The surface that this binder covered was a run of exposed loop and the helices beside it, on an alkylhydroperoxidase from Acetobacter. The binder was a helical miniprotein of 63 residues.

Target sequence: MARFSVKPLRWEPYLPPVDVAVATAAQLAAMQVTPSGIKISPYVRTLAHDPQSYIARTQLYNHIMYAKEGLAQHDRELVALVTSLINGCVYCASVHARKYISLTDRGDIVQELYVHGIGGTFDTRIKALIDFCYHLAVSPVKIDEKSGESLKNHGFTCSEIVDVIKTVAIFSMANRLMHTLGHARSAQDRA

Starting binder: MTKEEKERRQFRKDVKYLKKALIEERKTMNKQFLLNLVVMYFDRYEITDEMMKELKAFVRENL

Predicted complex (target, then binder):
Amino acid sequence: MARFSVKPLRWEPYLPPVDVAVATAAQLAAMQVTPSGIKISPYVRTLAHDPQSYIARTQLYNHIMYAKEGLAQHDRELVALVTSLINGCVYCASVHARKYISLTDRGDIVQELYVHGIGGTFDTRIKALIDFCYHLAVSPVKIDEKSGESLKNHGFTCSEIVDVIKTVAIFSMANRLMHTLGHARSAQDRA
Amino acid sequence: MTKEEKERRQFRKDVKYLKKALIEERKTMNKQFLLNLVVMYFDRYEITDEMMKELKAFVRENL
Repeated sequence: MARFSVKPLRWEPYLPPVDVAVATAAQLAAMQVTPSGIKISPYVRTLAHDPQSYIARTQLYNHIMYAKEGLAQHDRELVALVTSLINGCVYCASVHARKYISLTDRGDIVQELYVHGIGGTFDTRIKALIDFCYHLAVSPVKIDEKSGESLKNHGFTCSEIVDVIKTVAIFSMANRLMHTLGHARSAQDRA
Repeated sequence: MTKEEKERRQFRKDVKYLKKALIEERKTMNKQFLLNLVVMYFDRYEITDEMMKELKAFVRENL
């Protein structure tokens, strides 16, 4: 298993990503190319092979991750991070660890997860969230009627629990896309 | 021009463009939406953590 990191990584596709210079109108619109020519990430250009699915996925992702209501944004980032650790997505873990730290200044939580995994020492609210994410993210799923009760006992509302579930689900998709379509590399590899 | 000089010039050009886009979006959207939009830019474009921090600071301090 590759070592998890908080440092920025690059992602390298296995399949040729869409070349912006010859992309179809549908692909250009899906990627939201700019007149200034800002580079589109290789991951987005890879997903743009099917522009309709990329648009639909992005709308859903943005609603799940950036909703104003429900689960706090930092809890969504923690769920994304934990799901990515369980699924072994080094690239996603790096991104969402940094986003979580940016929102919370809790590098200690990330360090505990990276060193000790879900079995680390966490306050009870964070531990309940991590455990729920683990049981939902594994295959087969290890959720039962008691799983949601633990979150309720730690102050998560029904709406927030649904948000946790949706975040695990969308990151299970994202992790599989990221792992199958390419791989993470250190910025210093091949330098 | 060195590779580093070309990269810094492109960085400033990209920041200038995205700041202009954020100013335009501010006409109809609140500050929290704009902060989320910066994160969405990071998800789509090849922008660095440095650029993301600069754009967020711009939103917080100027918009």

Every structure and every change in binding here was computed, not measured. Each round made substitutions in the baseline, meaning the best binder so far.

## Round 1

Carrying Y17F+E46Y, the binder was predicted to be far weaker than the start. Its Y17 had rested against target T34, P35, S36 and I38, while its E46 had formed a backbone hydrogen bond with target K39. The variant could not be placed reliably, so the cause stayed open.

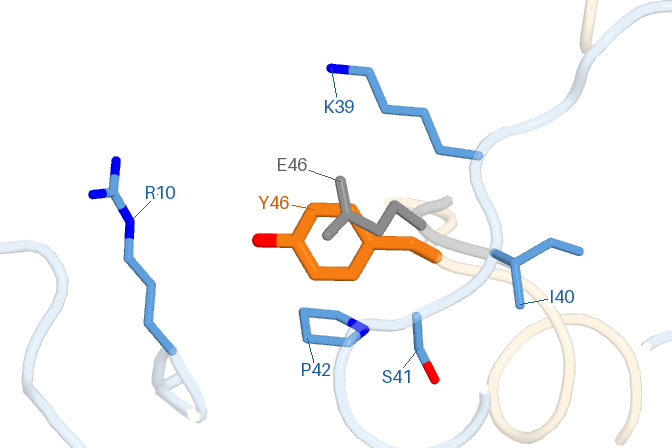
E46Y near target K39, S41 and P42, with the old side chain gray, the new one orange and the target's residues blue. Here and below, any dashes link polar atoms that lie close in one sampled model; some don't hold up in repeat predictions, and the text doesn't count them.

## Round 2

The Q32E+V39G variant bound more strongly in the model and became the baseline. In the binder's second helix, V39 had leaned on target Y66 and K99; glycine instead hydrogen-bonded to Y66 through its backbone, perhaps because losing the side chain allowed a closer approach. Binder position 32 lost a glancing contact with target Q73. Neither substitution was tested alone.

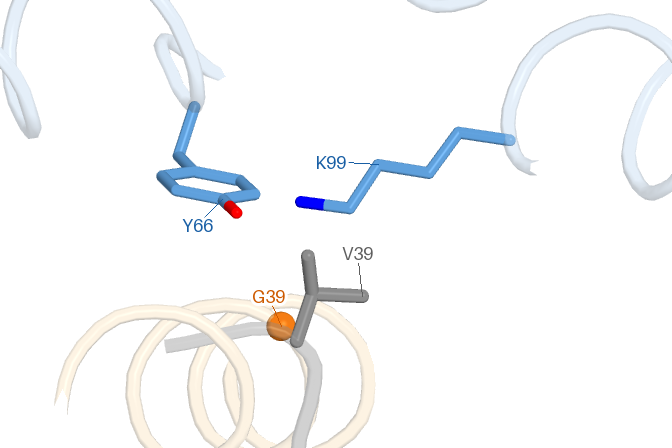
V39G beside target Y66 and K99.

## Round 3

Basically, Y45M+E46N pushed predicted binding sharply downward. In the binder's loop, Y45 had hydrogen-bonded to the backbone of target Q32 and nestled against T34, I38 and I40. Methionine has neither ring nor hydroxyl, which may have mattered, but no dependable complex emerged.

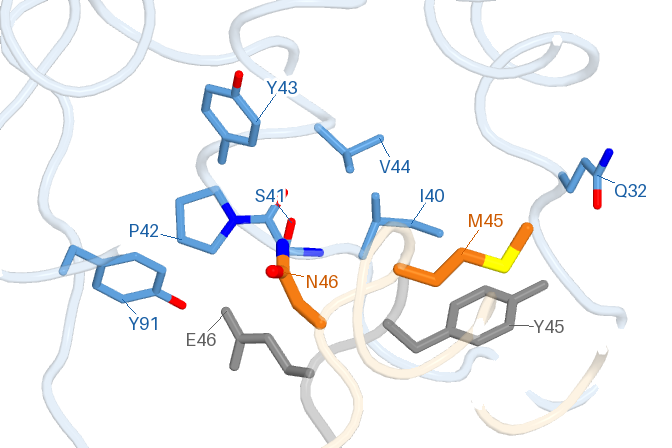
Y45M+E46N overlaid on the earlier pose, near target Q32, I40 and S41.

## Round 4

With R44S+Y45H, modelled recognition of the target deteriorated badly. Binder R44, ending the second helix, had hydrogen-bonded to target Y54 and the backbone of A30 and M31. Serine lacks that reach, and histidine is shorter than tyrosine, though the variant's own contacts were uncertain.

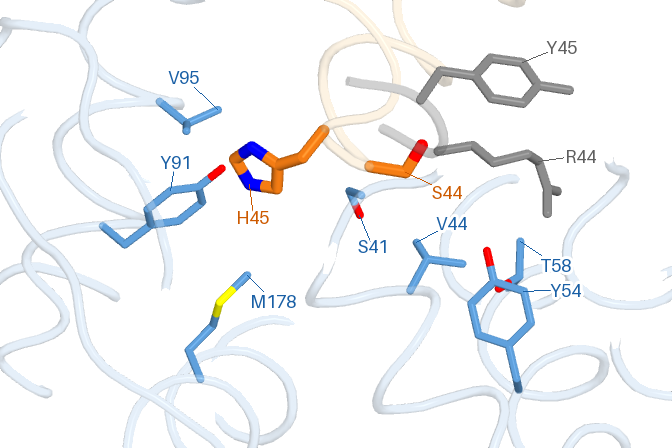
R44S+Y45H overlaid on the earlier pose, near target S41, Y54 and T58.

## Round 5

Carrying Y45I+D49W, the binder was expected to be much weaker. The pair removed the loop tyrosine and the third helix's salt bridge to target R98. Either loss could have counted, and there was no trustworthy structure to consult.

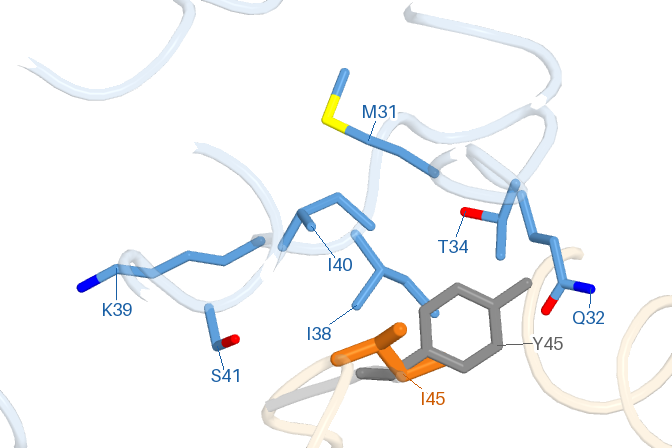
Y45I among target Q32, T34, I38 and I40.

## Round 6

The R44Q+E46W variant bound far less strongly in the model, with no clear placement. Glutamine is neutral and shorter than arginine, so it may have served the target's backbone carbonyls poorly, while tryptophan added bulk to the binder's loop.

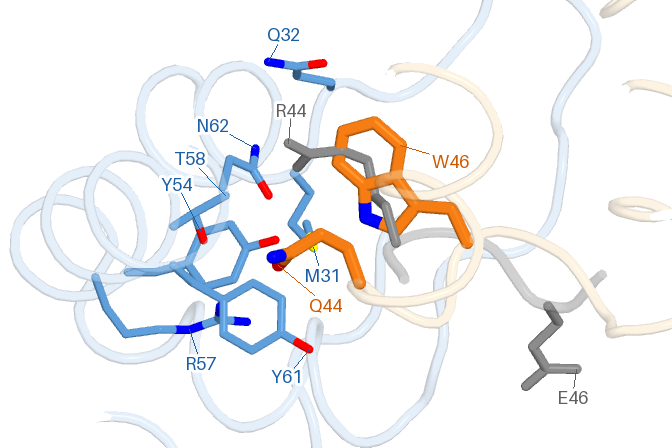
R44Q+E46W overlaid on the earlier pose, near target M31, Q32 and Y54.

## Round 7

R44L+E46L drove predicted binding steeply down. Leucine's side chain cannot make the hydrogen bonds that binder R44 had offered target A30, M31 and Y54. That was a plausible cost, although the complex was too uncertain to confirm it.

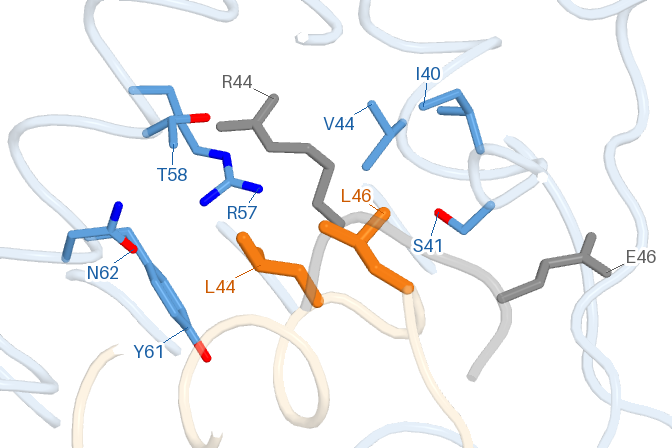
R44L+E46L overlaid on the earlier pose, near target I40, S41 and T58.

## Round 8

With N30S+F33E, computed recognition improved, and both substitutions were carried forward. Binder F33 had made no lasting contact, whereas glutamate lay against target K68 and formed a salt bridge. Binder position 30 had no steady partner before or after, so charge pairing seemed the likelier explanation, though it was not isolated.

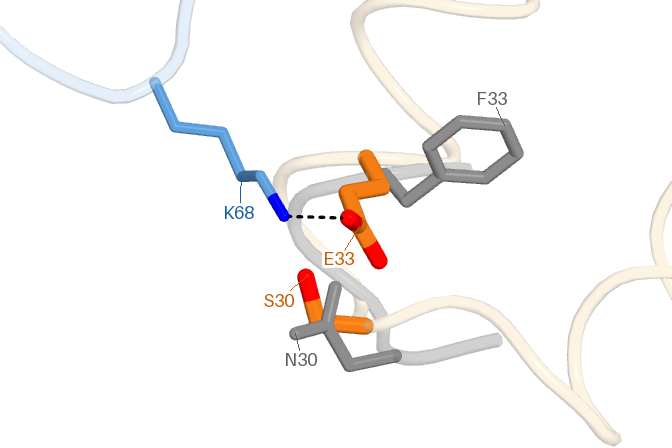
N30S+F33E, shown with target K68.

## Round 9

Carrying Y17F+D43P, the binder was predicted to be far weaker than the new baseline. Phenylalanine kept the tyrosine's contacts. Proline gained a backbone hydrogen bond to target S41 but gave up the aspartate's hydrogen bond to target Y66 and salt bridge to K99. Binder G39, F42 and R44 also lost contacts, suggesting that proline had disturbed the helix.

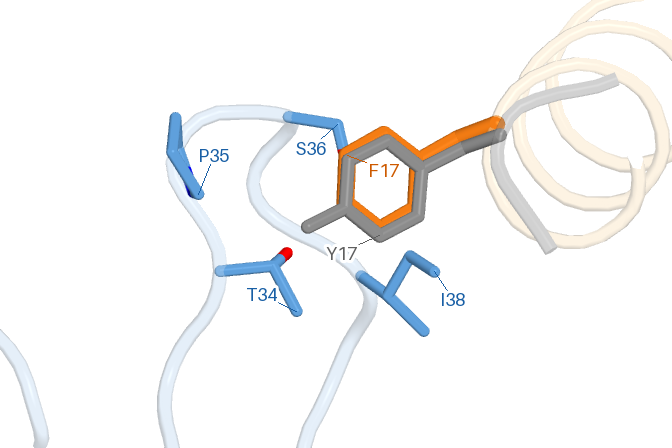
Y17F against target T34, P35, S36 and I38.

## Round 10

The Y17E+R44N variant bound much less strongly in the model. Where the tyrosine had covered the target's loop, glutamate only grazed S36. Asparagine kept hydrogen bonds to target M31, S41 and Y54, but lost the one to A30 and the packing against M31 and Q32. Lost packing may have hurt at both positions.

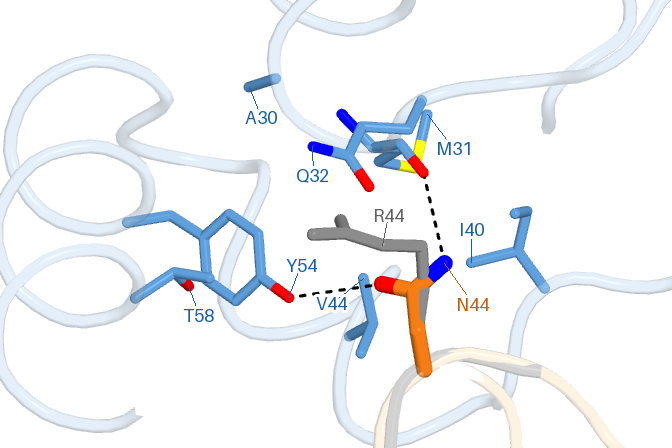
R44N near target A30, M31, Q32 and Y54.

## Round 11

Basically, F11I+E33D pushed predicted binding upward, giving the next baseline. The shorter aspartate kept the salt bridge to target K68, and binder E32 now settled against that lysine. Binder position 11 made no steady contact either way. These small shifts did not clearly explain the gain.

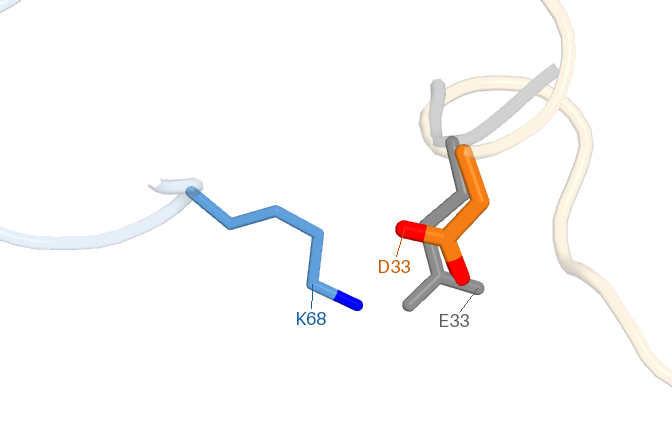
E33D beside target K68.

## Round 12

With D14F+E46Y, modelled recognition deteriorated sharply. Phenylalanine, in the first helix, added contact with target K39. Tyrosine kept the backbone bond to K39 but lost touch with target S41, and binder E32 left target K68. Removing acidic side chains near a lysine may have cost more than the added packing returned.

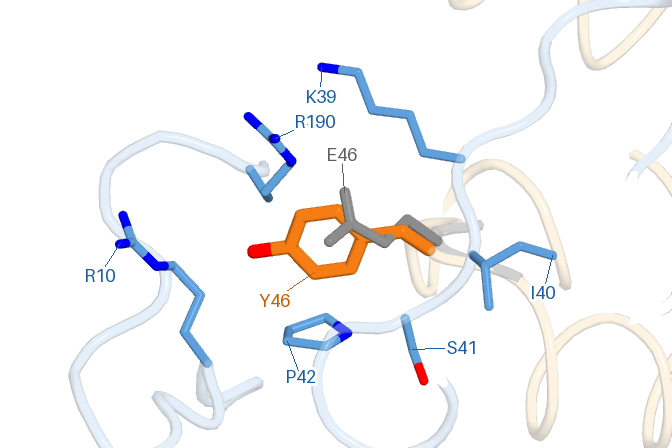
E46Y near target K39, S41 and P42.

## Round 13

Carrying L18R+D43Y, the binder was expected to be much weaker. A charge replaced the leucine that had touched the hydrophobic target I38, and a bulky ring replaced the acid paired with target K99. Both looked like mismatches, but the variant had no reliable placement.

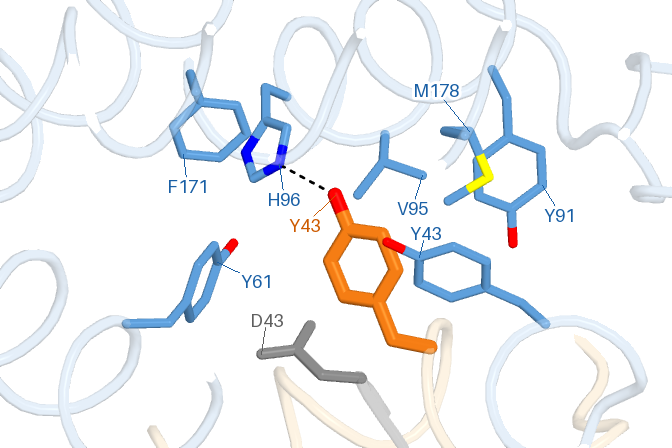
D43Y with target Y61, Y91 and V95.

## Round 14

The F42A+R44F variant bound far less strongly in the model. Alanine lost contact with target K99. The new phenylalanine rested on target Y54 and T58 without arginine's side-chain hydrogen bonds. Fresh bonds elsewhere, to target S36 and Q73, apparently did not compensate.

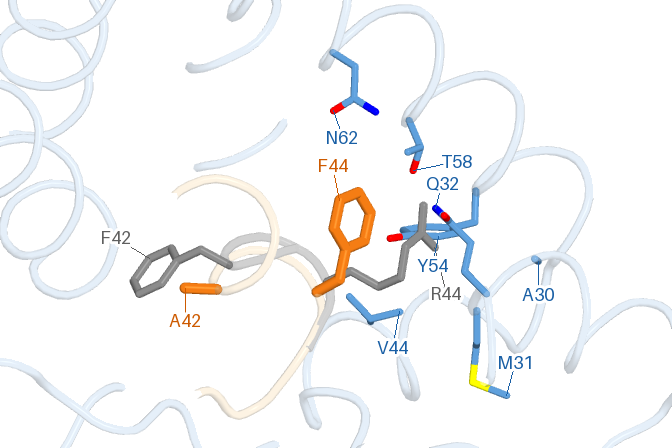
F42A+R44F with target M31, Y54 and T58.

## Round 15

L18K+R44K sent predicted binding a long way down. Binder K18 still touched target I38. Binder K44 kept the charge but lost the bonds to target A30 and Y54, while binder Y17 and Y45 shed contacts with the target's loop. Arginine's branched, hydrogen-bonding tip may therefore have mattered beyond its charge.

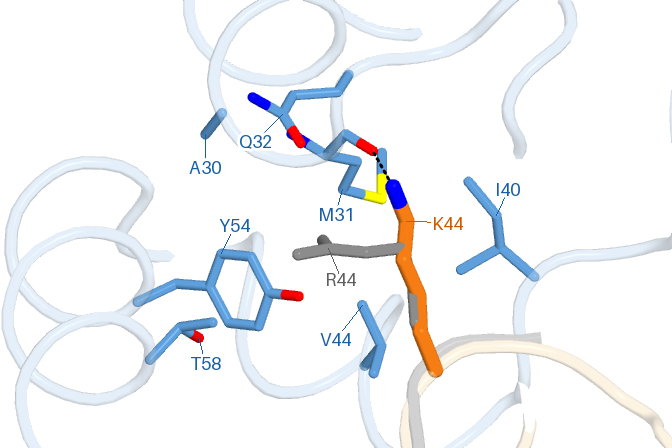
R44K near target A30, M31, I40 and Y54.

## Round 16

With N36V+R44S, computed recognition deteriorated. Valine stayed against target Y66 but lost the hydrogen bond to its backbone, and serine kept only the backbone pairing with target S41. The contacts did not explain why this drop was milder than in other rounds that replaced binder R44.

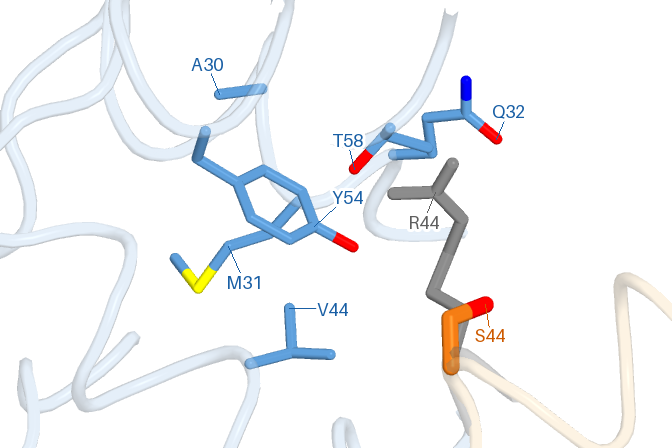
R44S near target A30, M31, Q32 and Y54.

## Round 17

Carrying M40S+Y45V, the binder was predicted to be far weaker. Its M40 had lain against target N62 and Y66. Shrinking both side chains probably removed packing from separate patches, although no convincing complex emerged.

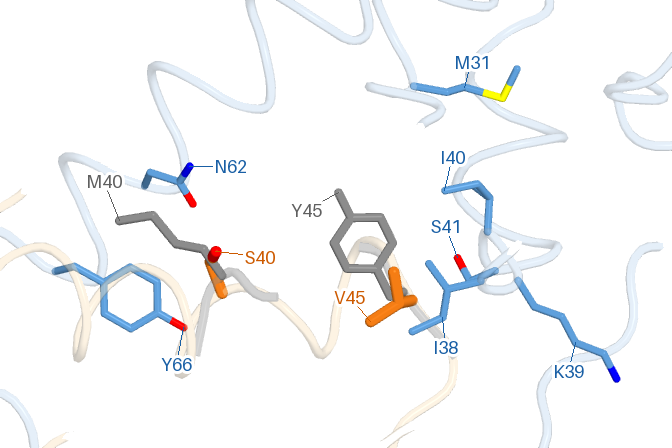
M40S+Y45V with target I38, I40, N62 and Y66.

## Round 18

The Y45E+E46S variant bound much less strongly in the model, and the binder shifted position. Glutamate met target Y91 instead of the loop, while serine lost the backbone bond and merely brushed target I38 and K39. The original pair may have helped hold the binder in register.

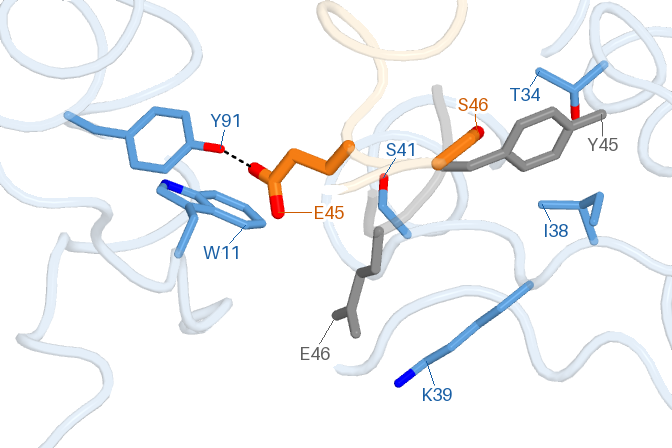
Y45E+E46S near target I38, K39 and Y91, with the old binder overlaid on the new pose.

## What the predictions favored

The best design came from round 11 and carried F11I+N30S+Q32E+F33D+V39G relative to the start. Its predicted binding was far better than the start's, and its interface was modelled with confidence.

Final binder: MTKEEKERRQIRKDVKYLKKALIEERKTMSKEDLLNLVGMYFDRYEITDEMMKELKAFVRENL

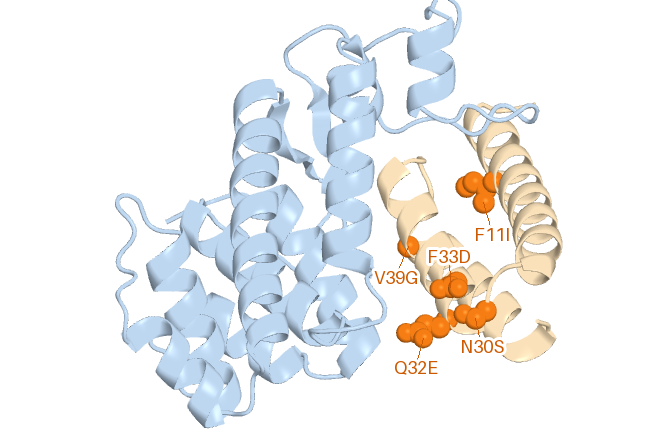
The final complex, with the target pale blue, the binder pale orange and the side chains that differ from the start as orange spheres.

So what did this target want? Substitutions always came in pairs, so each preference is an inference. At the core, the predictions favored arginine at binder position 44, bonding to target A30, M31 and Y54; tyrosine at binder 45, combining packing with a hydrogen bond to the target's loop; and glutamate at binder 46, beside target K39. An aromatic ring at binder 17 and leucine at 18 covered more of that loop.

Around target Y66, they favored binder N36 for hydrogen bonding, tiny G39 and hydrophobic M40, with binder F42 against target K99. They also favored acids facing the target's basic residues: binder E32 and D33 at target K68, binder D43 at target K99, and binder D49 at target R98.

What they argued against was disturbing binder positions 43 to 46. Every variant that did so had weaker predicted binding, even with the charge preserved, while the gains came from outside that stretch.